A tryptophan in a loop was the most distinctive residue of this site, lying between the VH and VL domains of the starting antibody Fv. The target was a helix-turn-helix protein from Hyphomicrobiales, possibly just one domain of it. All structures and binding effects described here were computed, not measured.

Target: MAHVSSHTSVQPDEWLCTKEVARLTKLSPSLYEKARLPGRWNGLPWYKIGGRVLYRKSEVLAWMDSFRIEGGVRHV

Starting design: VH: EVKLDETGGGLVQPGRPMKLSCVASGFTFSSLYMNWVRQSPEKGLEWVAQINTKSQDYETYYSDSVKGRFTISRDDSKSSVYLQMNNLRVEDMGIYYCTGQYYLDIYWGQGTSVTVSS VL: DVVMTQTPLSLPVSLGDQASISCRSSQSFENFIGLGFIRWYLQKPGQSPKVLIYKLSERASGVPDRFSGSGSGTDFTLKISRVEAEDLGVYFCSQSYYSPPTFGGGTKLEIK

Computed backbone of the complex, before any changes:
Amino acid sequence: MAHVSSHTSVQPDEWLCTKEVARLTKLSPSLYEKARLPGRWNGLPWYKIGGRVLYRKSEVLAWMDSFRIEGGVRHV
Amino acid sequence: EVKLDETGGGLVQPGRPMKLSCVASGFTFSSLYMNWVRQSPEKGLEWVAQINTKSQDYETYYSDSVKGRFTISRDDSKSSVYLQMNNLRVEDMGIYYCTGQYYLDIYWGQGTSVTVSS
Amino acid sequence: DVVMTQTPLSLPVSLGDQASISCRSSQSFENFIGLGFIRWYLQKPGQSPKVLIYKLSERASGVPDRFSGSGSGTDFTLKISRVEAEDLGVYFCSQSYYSPPTFGGGTKLEIK
């Protein structure tokens, strides 16, 4: 079932590089680099801007939240 | 509710081309990673191709079995993804599913049948 | 490619039985991110696969609580506590953490 586009902060979004994402989520930068490998269904959006890989903070937080275990009623 | 509808399958002779289409509704299509997955009795479910979103320059990826013969593409203004299949082989036959992914959610179409017969 | 090996290939049951389906991967899933990409599907005749379990153990919408998923490392299990007629069909495990995404060969749950 579609995840309704998660409502995150209404504040201006922030652009993060891979190292900043790793720091924010307390996961390794290597995990994020490997998640961009071809054929992966990892689901975390990322952006090529001026030859750089960047992420939106709101989308990273939503992606981390998607690993929460939800009880009971299906999506309920 | 996401709905994916594939069309374009049918009977084709080996060596000939075929183009599959998939139209999405009920979601922001431009946010989905789009894939084709095929199913045959002999090989089961098999990933075929992926196309990324605009933010990732619409990068494309192919399984080794179809590289150089198949081309995935998308048109976000029409909420559509396509699979151009050239030089079809008997081993390409099966049911082709269009799939879309948003975070951990994966959506499947109903499938379109491709029969490759000499 | 990561190979997902399902056993058994066919699982005949009586209605009301417990059922257990095993899936073994050729690569280990040792962190919660990787395990989040372990899924189970049910495919009924003439239909596409439908997500039954995602994130290793989370039931998709509308899936009754008689279905449960578990596992770690290379070993994953789907259990059905009391099989009902609507549960019959082919079950597939899958992983999409390693590139490319791969699927198990399927387990047919059928009436004996």

Numbering is sequential along each chain. Binder residues are marked VH or VL, and unmarked residues belong to the target. Besides the loop around W41, the site included Y47 and K48 on a strand and a helical face running from E59 to F67. Each mutant was built on the running best, initially the starting design.

## Mutant 1: CDR-H3 and CDR-L3

VH Q101→F was combined with VL S96→D, VL Y97→F and VL Y98→L. VH Q101 and VL S96 had flanked W41, the glutamine bonding to its backbone. VL Y97 had a backbone hydrogen bond to R40, which VL Y98 only grazed.

Predicted affinity sank below the running best. The complex could not be modelled reliably, so the contacts offered no explanation.

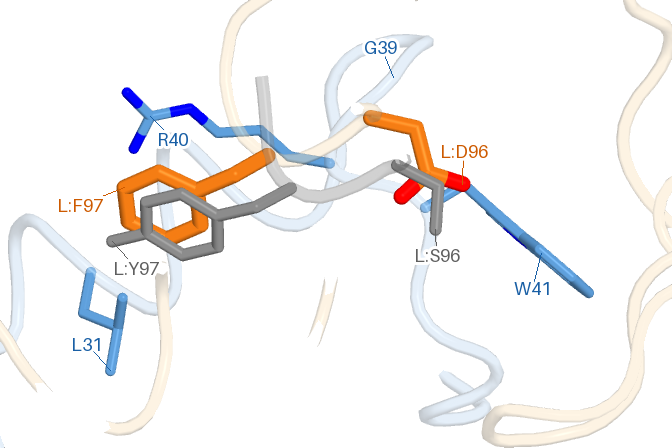
VL S96→D and VL Y97→F near L31, G39, R40 and W41, with old side chains gray, new ones orange and target residues blue. These views use one predicted model apiece and draw its polar contacts as dashes; some don't hold up in repeat predictions, and the text doesn't count them.

## Mutant 2: CDR-L2

VL L56→V shortened a side chain with no consistent target contact.

Next to the running best, this variant was predicted to bind better, and it was carried forward. The valine made no consistent contact either, while VH V37 left W41, VH W47 left G39 and VH Q101 lost its bond to the W41 backbone. The contacts did not explain the gain.

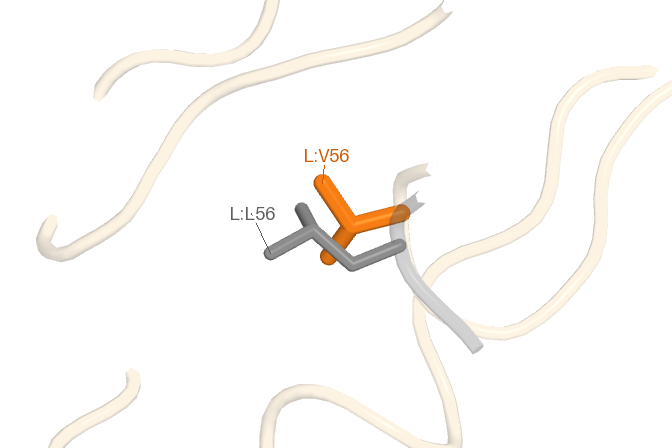
VL L56→V, with no target residue close enough to be drawn.

## Mutant 3: CDR-H3

VH Y103→R replaced a ring that lay against P45, A62 and W63.

With arginine in place, the binder underperformed the running best in the prediction. The new side chain only brushed N42, G43 and A62, and VL K55 lost its packing against F67. A flexible, charged chain was probably a poor cover for this largely nonpolar patch.

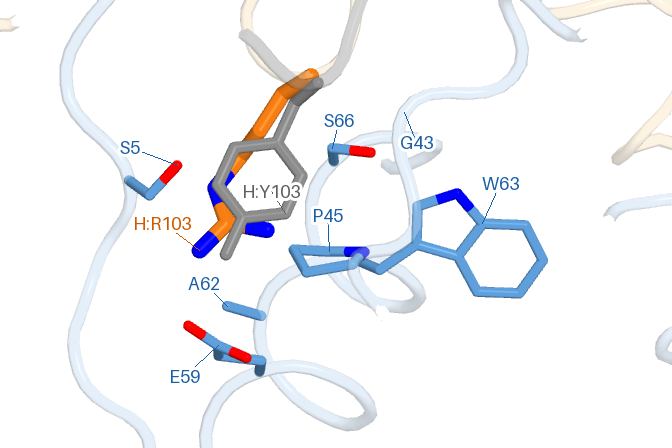
VH Y103→R beside P45, A62 and W63.

## Mutant 4: Conservative changes in both chains

VH E59→D and VH Y103→F were joined by VL F37→Y and VL K55→R. VH E59 had paired with K48, and VH Y103 had covered P45, A62 and W63. VL F37 had touched W41 and F67, while VL K55 had met F67 and bonded to the S66 and R68 backbones.

After these substitutions, the binder was expected to bind more loosely. The salt bridge and ring packing survived, and VL Y37 added hydrogen bonds to N42 and W63, but VL R55 missed the R68 backbone. That loss may have mattered, though no substitution was isolated.

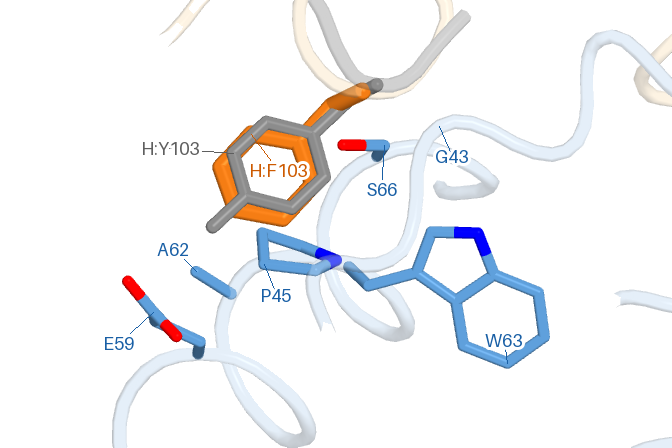
VH Y103→F beside G43, P45, E59, A62 and W63.

## Mutant 5: CDR-H3 and CDR-L3

VH Q101→F and VH Y102→R accompanied VL S96→D and VL Y97→F. VH Q101 had skimmed N42 and G43, and VH Y102 had no regular partner. VL S96 had shared a backbone hydrogen bond with W41, and VL Y97 had rested against R40.

The variant was predicted to bind far less tightly than the running best. VH F101 reached W41 and N42, and VH R102 found no partner. VL D96 touched W41 without the backbone bond, and VL F97 turned to L31. Crowding the tryptophan with a ring and a carboxylate was a plausible cause, unproven in this combination.

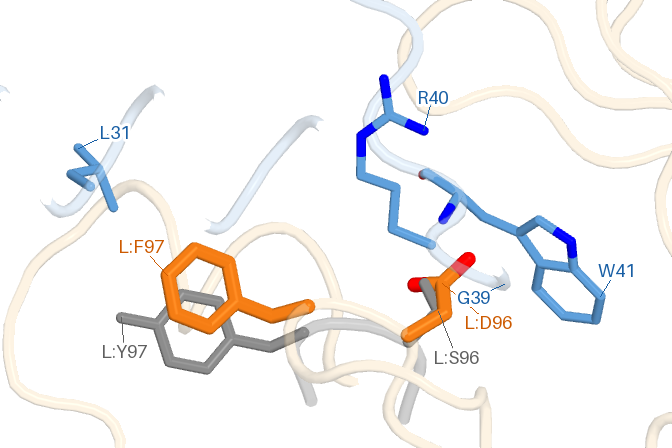
VL Y97→F and VL S96→D near L31, R40 and W41.

## Mutant 6: CDR-L3

VL S99→L removed a hydroxyl from a residue that hydrogen-bonded to the P38 backbone.

The mutant was computed to bind less avidly than the running best. Leucine lay against G39 and made a backbone bond with it, but the P38 bond was gone. The exposed backbone there probably favored a side chain able to donate a hydrogen bond.

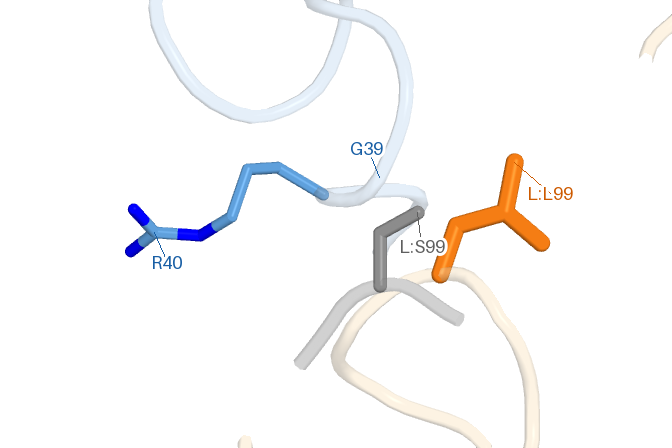
VL S99→L near G39 and R40, with the old binder laid onto the new pose.

## Mutant 7: CDR-L3

VL Y97→E put an acid in place of the ring resting against R40.

The variant's predicted affinity fell below the running best. Glutamate formed a salt bridge and a backbone hydrogen bond with R40, but the pose shifted: VH Y103 left P45 and W63, and VH S55 lost the W46 backbone. The charge pair and new contacts elsewhere apparently did not repay those losses.

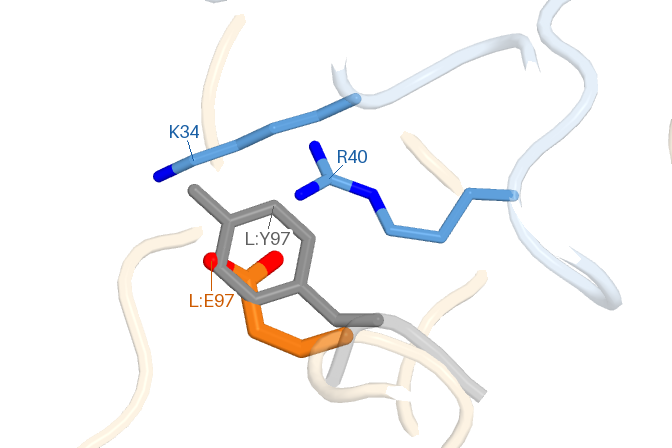
VL Y97→E near K34 and R40, with the old binder laid onto the new pose.

## Mutant 8: CDR-H3

VH Q101→I replaced a polar side chain in only glancing contact with N42 and G43.

Next to the running best, the variant bound better in the prediction and took its place. Isoleucine settled against W41, while VH V37 regained W41 and VH W47 regained G39. A compact hydrophobic group probably helped seat the indole between the domains.

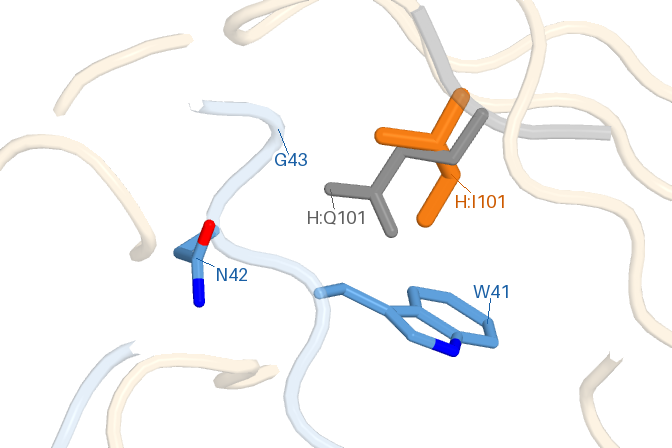
VH Q101→I beside W41, N42 and G43.

## Mutant 9: CDR-H2 and CDR-L3

VH T53→L was paired with VL S99→L. The threonine had no lasting target contact, and the serine had bonded to the P38 backbone.

With both in place, the binder roughly matched the running best in predicted binding, and neither was kept. VH L53 reached P45, while VL L99 traded the P38 bond for contacts with G39 and R40. Since VL S99→L alone had been unfavorable, a gain and a loss may have cancelled.

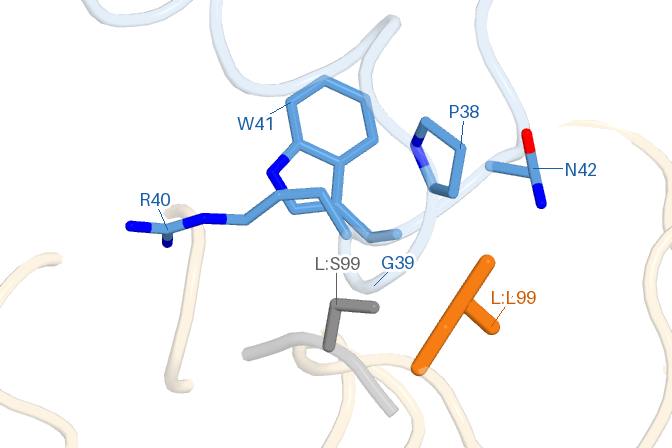
VL S99→L near P38, G39, R40 and W41.

## Mutant 10: Changes across four loops

VH T53→L and VH D105→N came with VL N31→G and VL S96→G. VH T53 and VL N31 had no stable partners, whereas VH D105 had touched A2 and bonded to the H3 backbone near the target's N-terminus. VL S96 had met W41 through both packing and a backbone bond.

After these substitutions, the binder was expected to bind tighter, and all were carried forward. VH L53 reached P45, and VL G96 kept only the backbone bond to W41. VH N105 and VL G31 made no consistent contact. The added nonpolar contact with P45 was a plausible contributor, but credit could not be assigned.

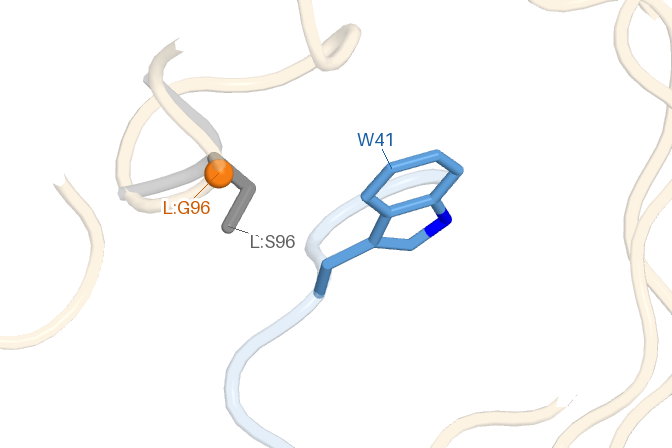
VL S96→G beside W41.

## Mutant 11: CDR-L1

VL G36→Y added a ring where glycine had just grazed F67.

The variant was predicted to bind less tightly than the running best. Tyrosine reached F67, but VL F32 lost M64 and F67, and VL I33 lost L27. The extra bulk seemed to displace neighbors that already covered this hydrophobic surface.

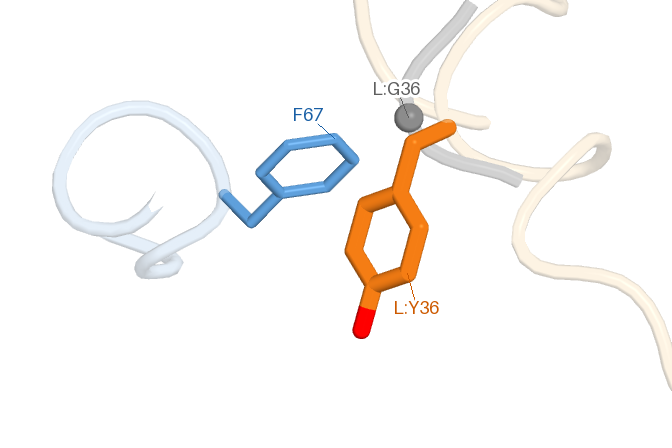
VL G36→Y beside F67.

## Mutant 12: CDR-H3

VH Y103→I replaced the ring over P45, A62 and W63, at a position that also shared a backbone bond with G43.

The mutant was computed to bind far less avidly than the running best. Isoleucine kept the G43 bond and the W63 contact but missed P45 and A62. Hydrophobicity alone appeared insufficient without the reach and flat face of a ring.

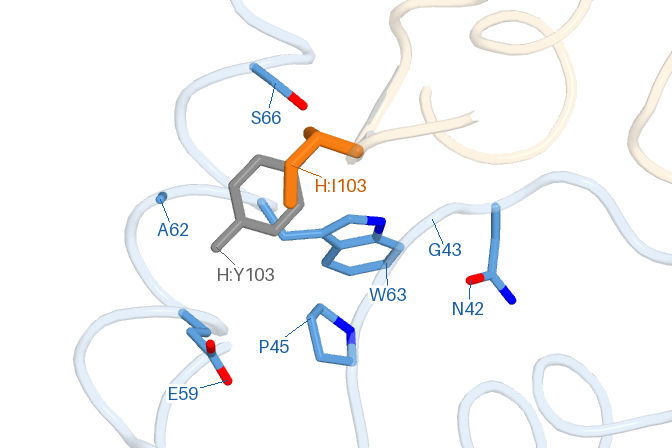
VH Y103→I near G43, P45, A62 and W63.

## Mutant 13: CDR-H3 and CDR-L1

VH Y103→Q was combined with VL F32→W. The tyrosine had engaged G43, P45, A62 and W63, and the phenylalanine had touched L27, M64 and F67.

Predicted affinity dropped below the running best. VH Q103 touched only W63 and S66, VL W32 lost L27, and VL I33 lost W63. Thinner packing at either position could have been responsible.

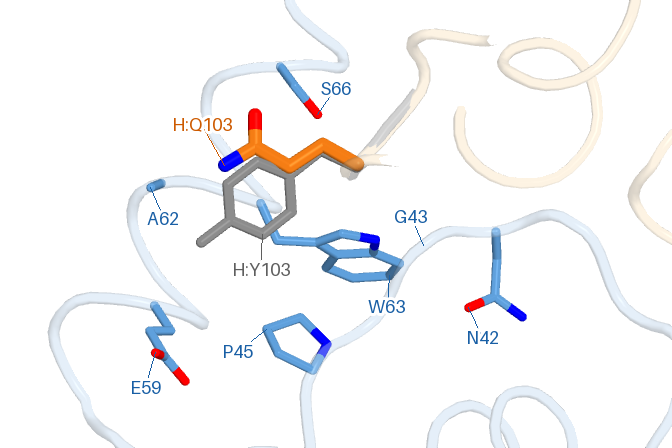
VH Y103→Q near P45, A62, W63 and S66.

## Mutant 14: CDR-L2

VL S57→R lengthened a side chain that had only brushed I69.

Next to the running best, the variant was predicted to bind about equally well, and it was not kept. Arginine lay against I69 without forming a salt bridge. Extra contact at this edge of the site apparently added little.

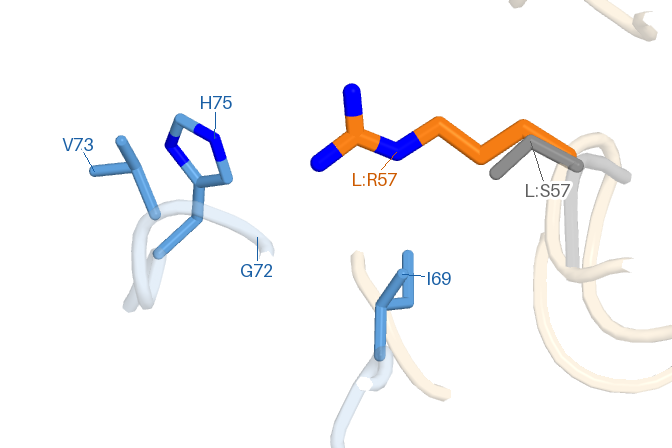
VL S57→R near I69, G72, V73 and H75.

## Mutant 15: CDR-H3 and CDR-L3

VH I101→Q restored the original glutamine, alongside VL S99→R. The isoleucine had rested against W41, and the serine had bonded to the P38 backbone.

With this pair in place, the binder outperformed the running best in the prediction, and both were kept. VH Q101 still touched W41. VL R99 hydrogen-bonded to the P38, G39 and R40 backbones and lay along P38 and G39, while VL Y97 gained contacts with R40 and W41. Arginine, offering both length and hydrogen-bond donors, was the likelier source of the gain, though it was never tried alone.

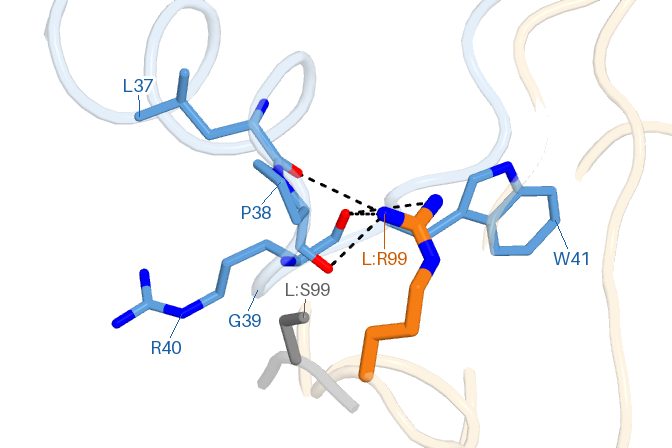
VL S99→R near P38, G39, R40 and W41.

## Mutant 16: CDR-H2

VH L53→V shortened the side chain resting on P45.

After this substitution, the binder was expected to bind far more loosely. Valine no longer held P45. VH Y33 and VH Q56 lost their bonds to the L44 and W46 backbones, and VH E59 lost its salt bridge with K48. Leucine's reach may have braced this stretch, although the similarly short threonine had supported those bonds in the starting design.

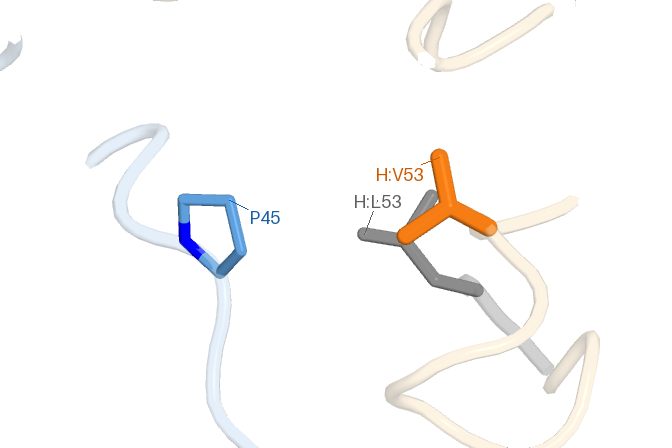
VH L53→V beside P45.

## Overall best and what the target favored

Mutant 15 was the overall best and was predicted to bind far better than the start. It carried VH T53→L, VH D105→N, VL N31→G, VL L56→V, VL S96→G and VL S99→R.

Final design: VH: EVKLDETGGGLVQPGRPMKLSCVASGFTFSSLYMNWVRQSPEKGLEWVAQINLKSQDYETYYSDSVKGRFTISRDDSKSSVYLQMNNLRVEDMGIYYCTGQYYLNIYWGQGTSVTVSS VL: DVVMTQTPLSLPVSLGDQASISCRSSQSFEGFIGLGFIRWYLQKPGQSPKVLIYKVSERASGVPDRFSGSGSGTDFTLKISRVEAEDLGVYFCSQGYYRPPTFGGGTKLEIK

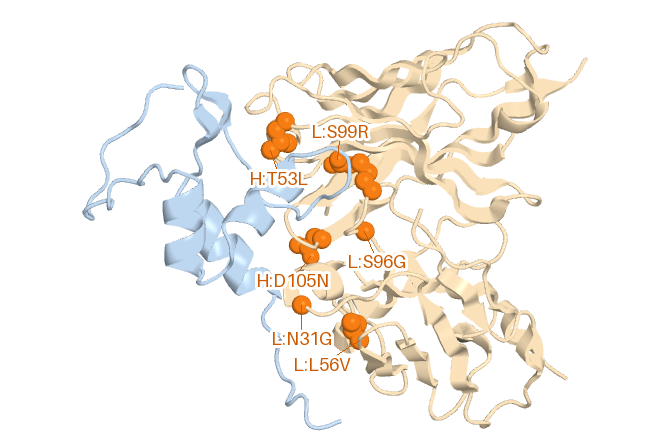
The whole final complex, with the target pale blue, the binder pale orange and side chains that differ from the start as orange spheres.

The predictions favored enclosing W41 with VH Y33, VL F37 and a medium-sized residue, glutamine or isoleucine, at VH 101. The neighboring P38 to R40 backbone suited a hydrogen-bond donor at VL 99, arginine in the best design, with tyrosine at VL 97 against R40. P45, A62 and W63 favored tyrosine at VH 103, and leucine at VH 53 completed the cover of P45.

The best model also kept hydrophobic VH L104, VL F32 and VL I33 around F67. VH S55 and VH Q56 bonded to the W46 backbone, acidic VH D57 and VH E59 paired with K48, and VL K55 bonded to the S66 and R68 backbones.

The predictions argued against removing the ring at VH 103, shortening VH L53, adding bulk at VL 36, or placing leucine at VL 99 or glutamate at VL 97. Combinations containing both VH F101 and VL D96 also fared poorly. A new contact was generally not worth displacing established packing.